Engineer: The target is a MerR regulatory protein from Actinomycetes, possibly just one domain of it, and the binder is a nanobody.

Target sequence: MGEGTGEVGGRTMQIGEVAERVGLSLRSIRHYDDVGLVPPSARSEGGFRLYTEDDVERLRRVKHIVPLGFSLEETSRMLELLESGAVGDDPAVLDGFLERARRGRETLARKLAQADELLAELEGLAH

Starting nanobody: EVQLVESGGGVVQPGGSLRLSCVASRINFEDLRFAWYRQTPGNQRDWLATITYRGSTTYADSVKGRFTVSRDNAKNTVYLQMNSLRPEDTALYYCRDGDYNYWGQGTLVTVSS

The two are predicted to dock like this:
């Protein structure tokens, strides 16, 4: 969505600089725009995506949240609560997010252990 | 980072044609979008055309129907075919990487009667 965004206060940067600063691929950042999770704040005359520092911070948070297994809808809701400062207003909502994040972390730990097991097997075959 | 080198500029009569090339030195060329701009002395660079990584194109009204942007991913090259050139097309032409904000140094096109 680049329409209606011809005025953006402060500095903007193009997607390549954003990718380098956040450590996400161009495809991921484009995808997050396409699904409405982190749209650019503006588009240039030539149609290039323009991002602000606030957009970069949203992308950094997305980079941490999504790999834990949150859906795009859940990620969007969490971002809204974090940005509004309302994250602790409903303890049941916060507890739900914490539970999901902890489960996501445990899943990643198991996948790492599985990868380590495979690597050990392959290294043994190379000897 | 992308390094962009434009070429193909020169002197041409009104009504003539030129093809500009922009060679990009970057291994992820196929994932990038590119644009052509031009600049006359004392003015800002004017956007002319954009080509996306998927090959979709858009054009400024001033050049639509006369200019065509294309790309050859095997050669890491973007082209601007300019037809029906007019004296007001005289300018320094730039290729721009729309993802990393790199510019070439430009190639001069002069259309003189």
């Amino acid at each position: 969505m680049g329409e209606g965004t011809g005025e953006v206060g402060g500095r903007t940067m193009q997607i390549g600089e954003v990718a380098e600063r956040v450590g996400l691929s161009l495809r991921s950042i484009r995808h997050y725009d396409d699904v409405g999770l982190v749209p650019p704040s503006a588009r240039s005359e030539g149609g290039f995506r323009l991002y602000t520092e606030d957009d970069v911070e949203r992308l950094r948070r997305v980079k941490h949240i999504v790999p834990l297994g949150f859906s795009l809808e859940e990620t969007s809701r969490m971002l809204e609560l974090l940005e509004s400062g309302a994250v602790g207003d409903d303890p049941a909502v916060l507890d739900g997010f914490l539970e999901r994040a902890r489960r996501g972390r445990e899943t990643l730990a198991r996948k790492l252990a599985q990868a380590d097991e495979l690597l050990a097997e392959l290294e043994g075959l190379a000897h | 980072e992308v390094q962009l080198v434009e070429s193909g500029g020169g002197v041409v009569q009104p009504g003539g044609s030129l093809r500009l090339s922009c060679v990009a030195s970057r291994i992820n060329f196929e994932d990038l979008r590119f644009a052509w701009y031009r600049q006359t002395p004392g003015n800002q660079r004017d956007w002319l055309a954009t080509i996306t990584y998927r090959g979709s194109t858009t054009y400024a009204d001033s050049v639509k129907g006369r200019f065509t942007v294309s790309r050859d991913n095997a050669k890491n090259t973007v082209y601007l075919q300019m037809n029906s050139l007019r004296p007001e097309d005289t300018a320094l032409y730039y290729c721009r990487d729309g993802d990393y904000n790199y510019w070439g140094q430009g190639t001069l096109v002069t259309v003189s009667s």

Which part of the target are we discussing?

Analyst: A patch formed by helical residues Ile15, Gly16, Glu17, Glu20, Leu26 and Arg30, strand residues Ser44 and Phe48, and loop residues Glu3, Gly4, Gln14, Glu45 and Gly46. Numbering is sequential along each chain, with no antibody scheme. All structures and binding changes here are computed predictions, not measurements. Each variant is compared with the parent sequence, meaning the best design so far.

Engineer: Does R96E+G98D+Y100F weaken or strengthen predicted binding?

Analyst: It weakens it. These replacements make CDR3 more acidic and remove a hydroxyl. Neither the starting nanobody nor this variant has a reliable placement on the target, so contacts cannot explain the loss.

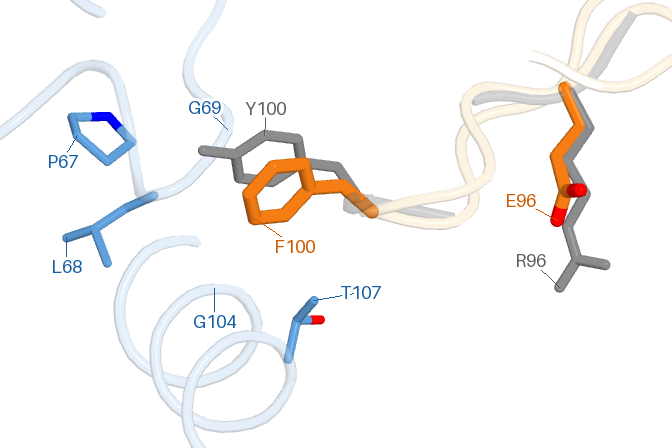
Y100F and R96E near target Pro67, Leu68 and Thr107, with the old binder overlaid on the new pose, old side chains gray, new ones orange and target residues blue. In every panel, a dashed line is a polar contact in that particular model; the discussion ignores those that don't recur across predictions.

Engineer: Does the D31Y+R33Y+D99T variant hold on to the target more tightly?

Analyst: Seemingly not; its predicted grip loosens. Three charged residues in CDR1 and CDR3 give way to two tyrosines and a threonine, but the binding position remains uncertain.

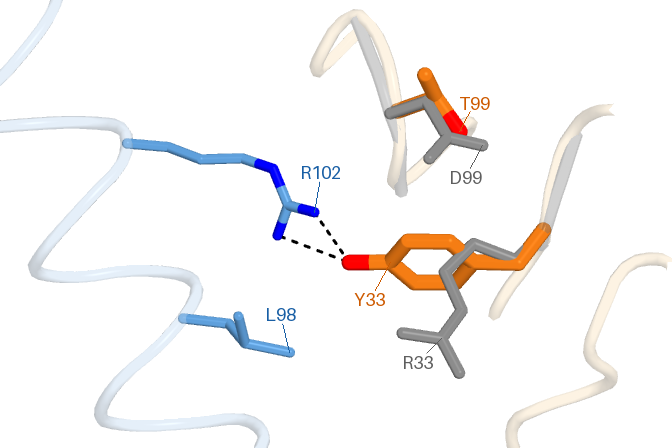
D99T and R33Y near target Leu98 and Arg102, with the old binder overlaid on the new pose.

Engineer: If Y53N+G98P+Y100W were the only difference from the parent sequence, would binding remain the same?

Analyst: No, it is predicted to decrease. CDR2 loses an aromatic ring, while CDR3 gains a rigid proline and a larger ring. With no trustworthy pose, the cause is unclear.

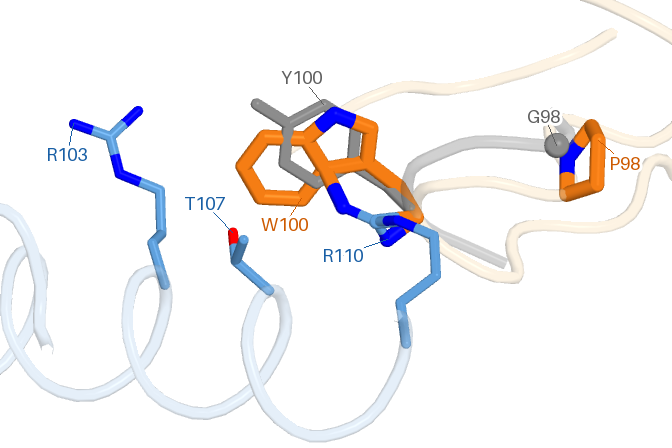
Y100W and G98P near target Arg103, Thr107 and Arg110, with the old binder overlaid on the new pose.

Engineer: Does D99Y improve binding, or is it a liability?

Analyst: In this parent, it's a predicted liability. Trading a CDR3 carboxylate for an aromatic ring still leaves the nanobody without a convincing placement, so there are no dependable contacts to interpret.

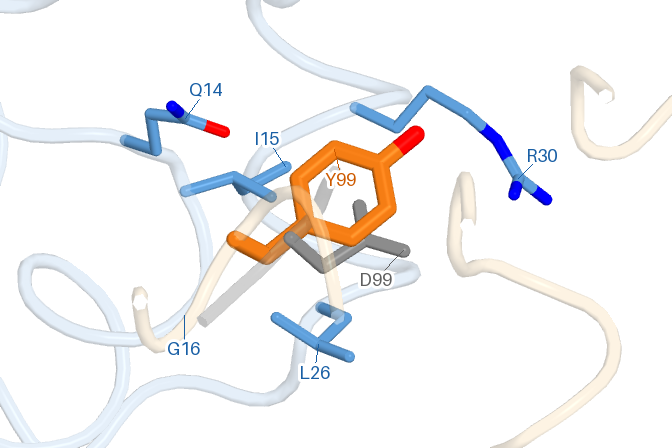
D99Y with target Gln14, Ile15, Gly16, Leu26 and Arg30.

Engineer: How does R33D compare with the parent sequence?

Analyst: It probably outperforms it by a wide margin. A confident pose appears, with Asp33 in CDR1 resting against target Phe48. Target Arg30 and Arg49 lie nearby, so the charge reversal plausibly removes repulsion and suits a positive neighborhood. Losing arginine's bulk may also help. R33D is carried forward.

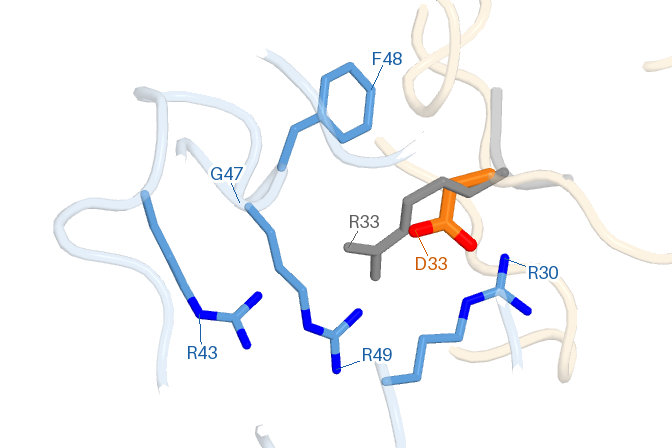
R33D with target Arg30, Arg43, Phe48 and Arg49.

Engineer: Is binding lower or higher after D97V+G98D+D99Y?

Analyst: Higher, the model predicts. In CDR3, Asp97 only grazes target Gln14, whereas Val97 makes a backbone hydrogen bond to it. Gly98's backbone bond to Gln14 gives way to an Asp98 hydrogen bond, plus packing on target Phe48.

Tyr99 gives up Asp99's salt bridge to target Arg30 and its contact with Ile15. It keeps the backbone bond to Gly16, packs against that residue, and adds bonds to the Glu17 backbone and Glu20. Binder Tyr100 also gains Glu17 and Glu20, while Asn101 leaves Gln14.

The loop seems to fit the helix better, though no single replacement can claim the gain. D99Y alone fares poorly in the starting sequence, so context evidently matters. All three are carried forward.

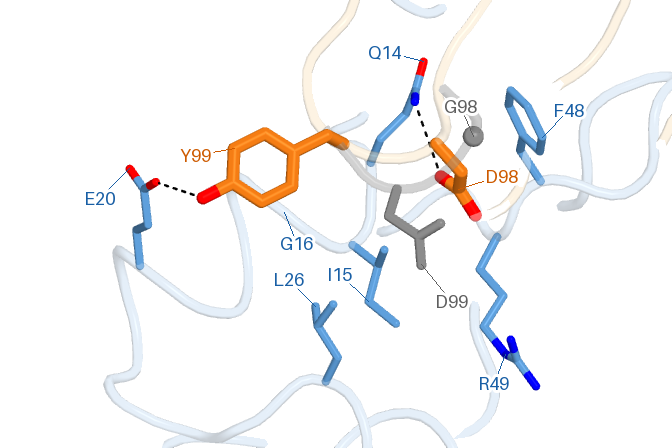
D99Y and G98D with target Gln14, Gly16, Glu20 and Phe48.

Engineer: Does S56G weaken or strengthen binding?

Analyst: Neither; predicted binding is steady. This CDR2 position makes no lasting target contact as serine or glycine, which probably explains the indifference. The parent sequence keeps Ser56.

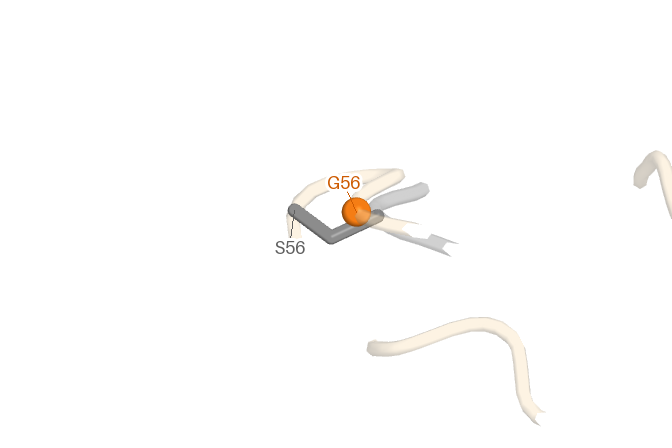
S56G, with no target residue close enough to be drawn.

Engineer: Does the V97L variant hold on more tightly?

Analyst: Seemingly not; its modelled grip loosens. Leu97 preserves the backbone bond to target Gln14, and binder Tyr99 even gains contact with target Leu26, so the contacts don't explain the decline. Valine's compact, branched shape may support the loop better, and it stays.

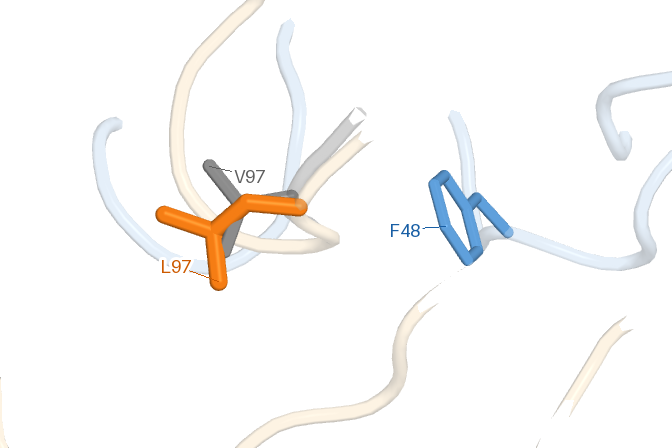
V97L with target Phe48.

Engineer: With Y99D as the only difference, would binding remain the same?

Analyst: No, it is expected to decrease. Asp99 retains the backbone bond to target Gly16 but loses the packing there, along with the bonds to Glu17 and Glu20. Binder Tyr100 also stops packing against Glu20. A short, negative side chain probably suits this spot poorly, since it covers little surface and sits near two glutamates.

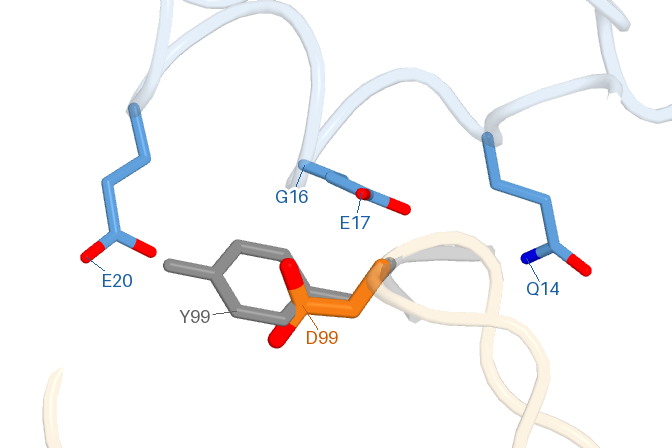
Y99D with target Gln14, Gly16, Glu17 and Glu20.

Engineer: Does D33E+D98E+N101L improve binding, or is it a liability?

Analyst: It's a predicted liability. Glu33 trades packing on target Phe48 for salt bridges to Arg30 and Arg49. Glu98 keeps Phe48 and gains Ile15 and Arg49, including another salt bridge, but loses the hydrogen bond to Gln14. Leu101 leaves target Glu3 and only brushes Gln14.

Meanwhile, binder Val97 loses its bond to Gln14, Tyr99 loses its bond to Glu17 while gaining Leu26, and Tyr100 comes off Gly16. The longer acids may reach the arginines at the expense of CDR3's fit, although the leucine could also be responsible.

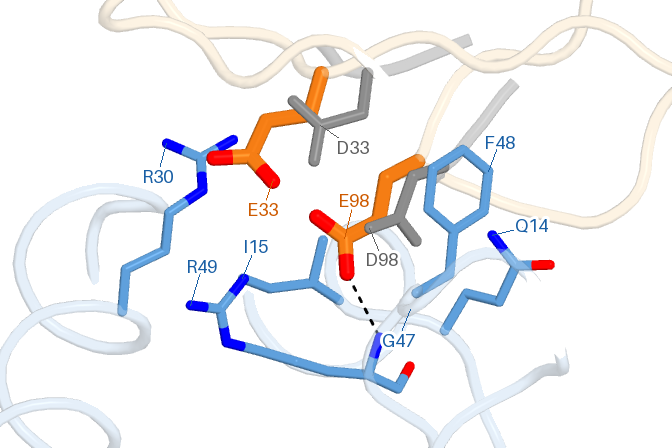
D98E and D33E with target Gln14, Ile15, Arg30, Phe48 and Arg49.

Engineer: How does T58S compare with the parent sequence?

Analyst: It probably matches it. Neither residue at this CDR2 position touches the target consistently. Binder Tyr99 exchanges its backbone bond to target Glu17 for contact with Leu26, with little predicted consequence. Thr58 stays.

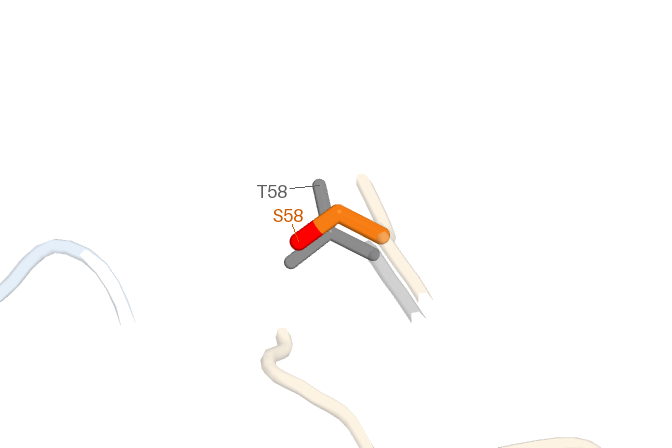
T58S, with no target residue near enough to be shown.

Engineer: Is binding lower or higher after Y53D+V97D+D98A?

Analyst: Much lower in the prediction, and the pose becomes unreliable. In the parent sequence, Tyr53 lies against target Arg30, Val97 bonds to Gln14, and Asp98 engages both Gln14 and Phe48. Altering all three may remove too much support at once, but their shares cannot be separated.

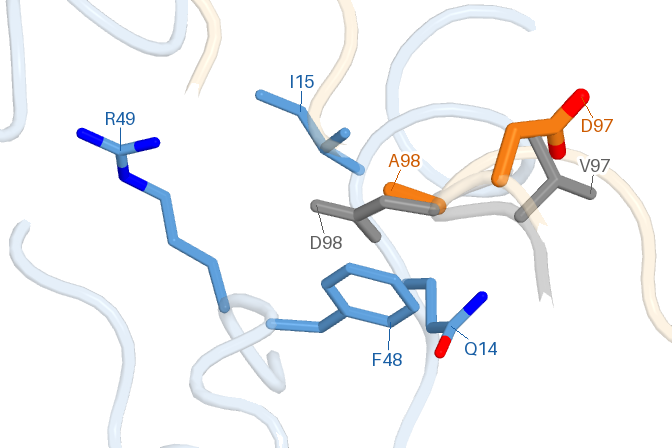
D98A and V97D with target Gln14, Ile15, Phe48 and Arg49.

Engineer: Does Y53F+D98G+Y99I weaken or strengthen binding?

Analyst: It sharply weakens predicted binding, again leaving no dependable pose. Phe53 keeps the ring that meets target Arg30 but lacks the hydroxyl. Gly98 has no side chain to offer Gln14 or Phe48, and the Ile99 side chain cannot hydrogen-bond to Glu20. Both variants that lose the established pose remove Asp98, which suggests it matters, though both also change Tyr53.

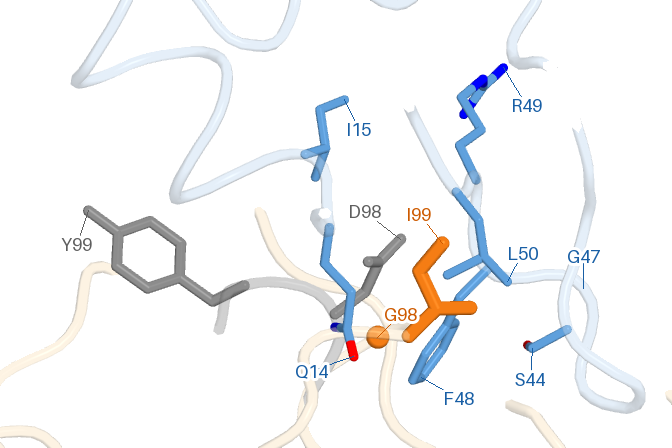
Y99I and D98G near target Gln14, Ile15, Phe48 and Arg49, with the variant overlaid on the earlier design's pose.

Engineer: Does the N101Y variant hold on more tightly?

Analyst: Seemingly not; its predicted grip stays similar. Asn101 in CDR3 touches target Glu3, and the larger tyrosine extends over Met1 and Gly2 too, while binder Tyr99 loses its backbone bond to Glu17. The target's terminus is likely flexible, so covering it may earn little. Asn101 stays.

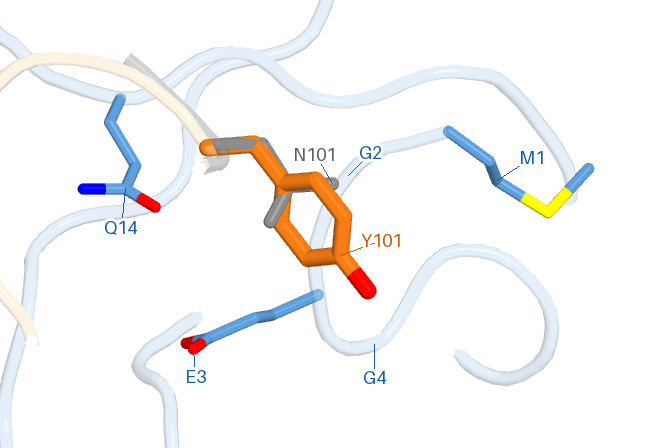
N101Y with target Met1, Gly2, Glu3, Gly4 and Gln14.

Engineer: If Y99V were the only difference, would binding remain the same?

Analyst: No, it would decrease in the model. Val99 packs against target Gly16 and Leu26 but loses tyrosine's bonds to Gly16, Glu17 and Glu20, and binder Tyr100 stops packing on both glutamates. Binder Asp98 gains a backbone bond to Gln14 and a salt bridge to Arg30, apparently too little to compensate. A small hydrophobic group seems insufficient here.

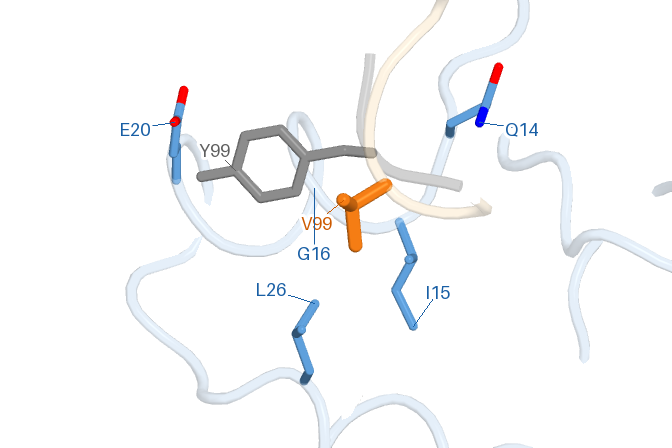
Y99V with target Gln14, Ile15, Gly16, Glu20 and Leu26.

Engineer: Does Y99N improve binding, or is it a liability?

Analyst: It's predicted to be a liability. Asn99 keeps both backbone bonds to target Gly16 and Glu17, yet loses the Gly16 packing and the Glu20 hydrogen bond. Since asparagine is neutral, charge alone cannot explain tyrosine's advantage. Its broad ring and long polar reach fit all three single replacements better as an explanation.

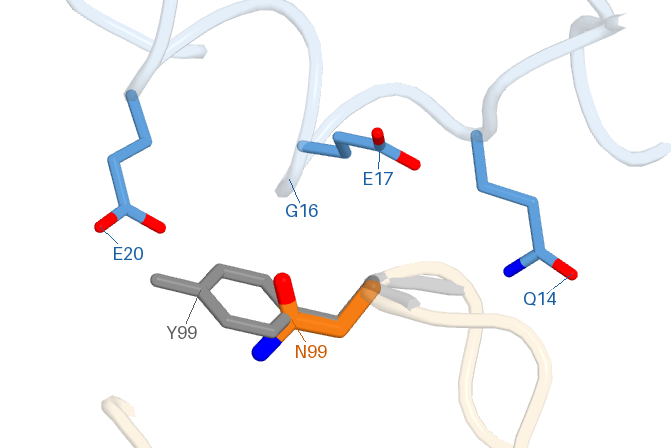
Y99N with target Gln14, Gly16, Glu17 and Glu20.

Engineer: How does L32H compare with the parent sequence?

Analyst: It probably outperforms it. Leu32 in CDR1 only skims target Leu26 and Arg30, whereas His32 packs against Leu26. CDR3 adjusts too: Asp98 gains target Ile15 and a backbone bond to Gly16, while Tyr99 trades its backbone bonds with Gly16 and Glu17 for one to Gln14. Binder Arg96 loses its bond to Gln14.

The flat, polar ring may suit a hydrophobic spot beside an arginine, though the loop's shift could contribute as well. L32H is carried forward.

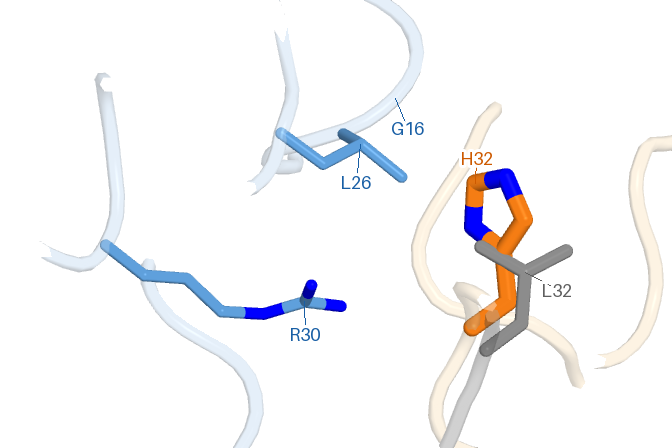
L32H with target Gly16, Leu26 and Arg30.

Engineer: Is binding lower or higher after F34D+T50S+Y99N?

Analyst: Far lower, by prediction. Position 34 in CDR1 has only marginal contact with target Phe48 either way, and Ser50 in CDR2 preserves threonine's bond to the Gly46 backbone. Asn99 still touches Gly16, but loses the Glu17 packing and swaps the Gln14 bond for backbone bonds to Gly16 and Glu17. Binder Arg96 regains Gln14.

These modest shifts hardly explain so large a drop. Y99N is already unfavorable in the previous parent, and Asp34 may put a charge where the nanobody's core needs a hydrophobic residue, but that is an inference.

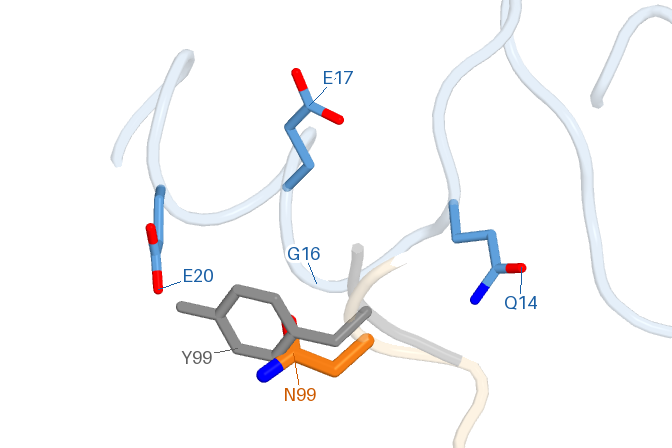
Y99N with target Gln14, Gly16, Glu17 and Glu20.

Engineer: Which design comes out best overall?

Analyst: The one carrying L32H+R33D+D97V+G98D+D99Y. It has a confident modelled interface and far better predicted binding than the start.

Its sequence is: EVQLVESGGGVVQPGGSLRLSCVASRINFEDHDFAWYRQTPGNQRDWLATITYRGSTTYADSVKGRFTVSRDNAKNTVYLQMNSLRPEDTALYYCRVDYYNYWGQGTLVTVSS

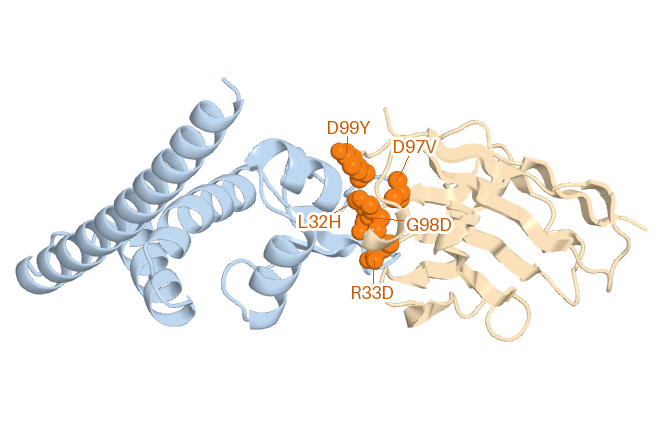
The whole final complex, with the target pale blue, the binder pale orange and side chains that differ from the start as orange spheres.

Engineer: What does this target want from a binder?

Analyst: The predictions favor a short acid at binder position 33, against target Phe48 and near its arginines, and histidine at 32 against Leu26. In CDR3 they favor compact Val97, then Asp98, which packs on Ile15 and Phe48, bonds to the Gly16 backbone and forms a salt bridge with Arg30. Tyr99 covers target Gly16 and Glu17, Tyr100 reaches Glu17 and Glu20, and both make backbone bonds to Gln14.

Supporting contacts, none tested alone, come from binder Asp31 and Tyr53 at target Arg30, Ala35 at Phe48, framework Trp47 at Glu45 and Gly46, and Thr50 at Gly46.

The predictions disfavor arginine at 33, leucine at 97 and, in this pose, smaller residues at 99. Combinations that lengthen both acids, remove Asp98 or put a charge at 34 also fare poorly, while the replacements at 56, 58 and 101 tried alone offer nothing. Extra contacts do not guarantee better predicted binding; the model seems to reward those that preserve CDR3's fit against the target.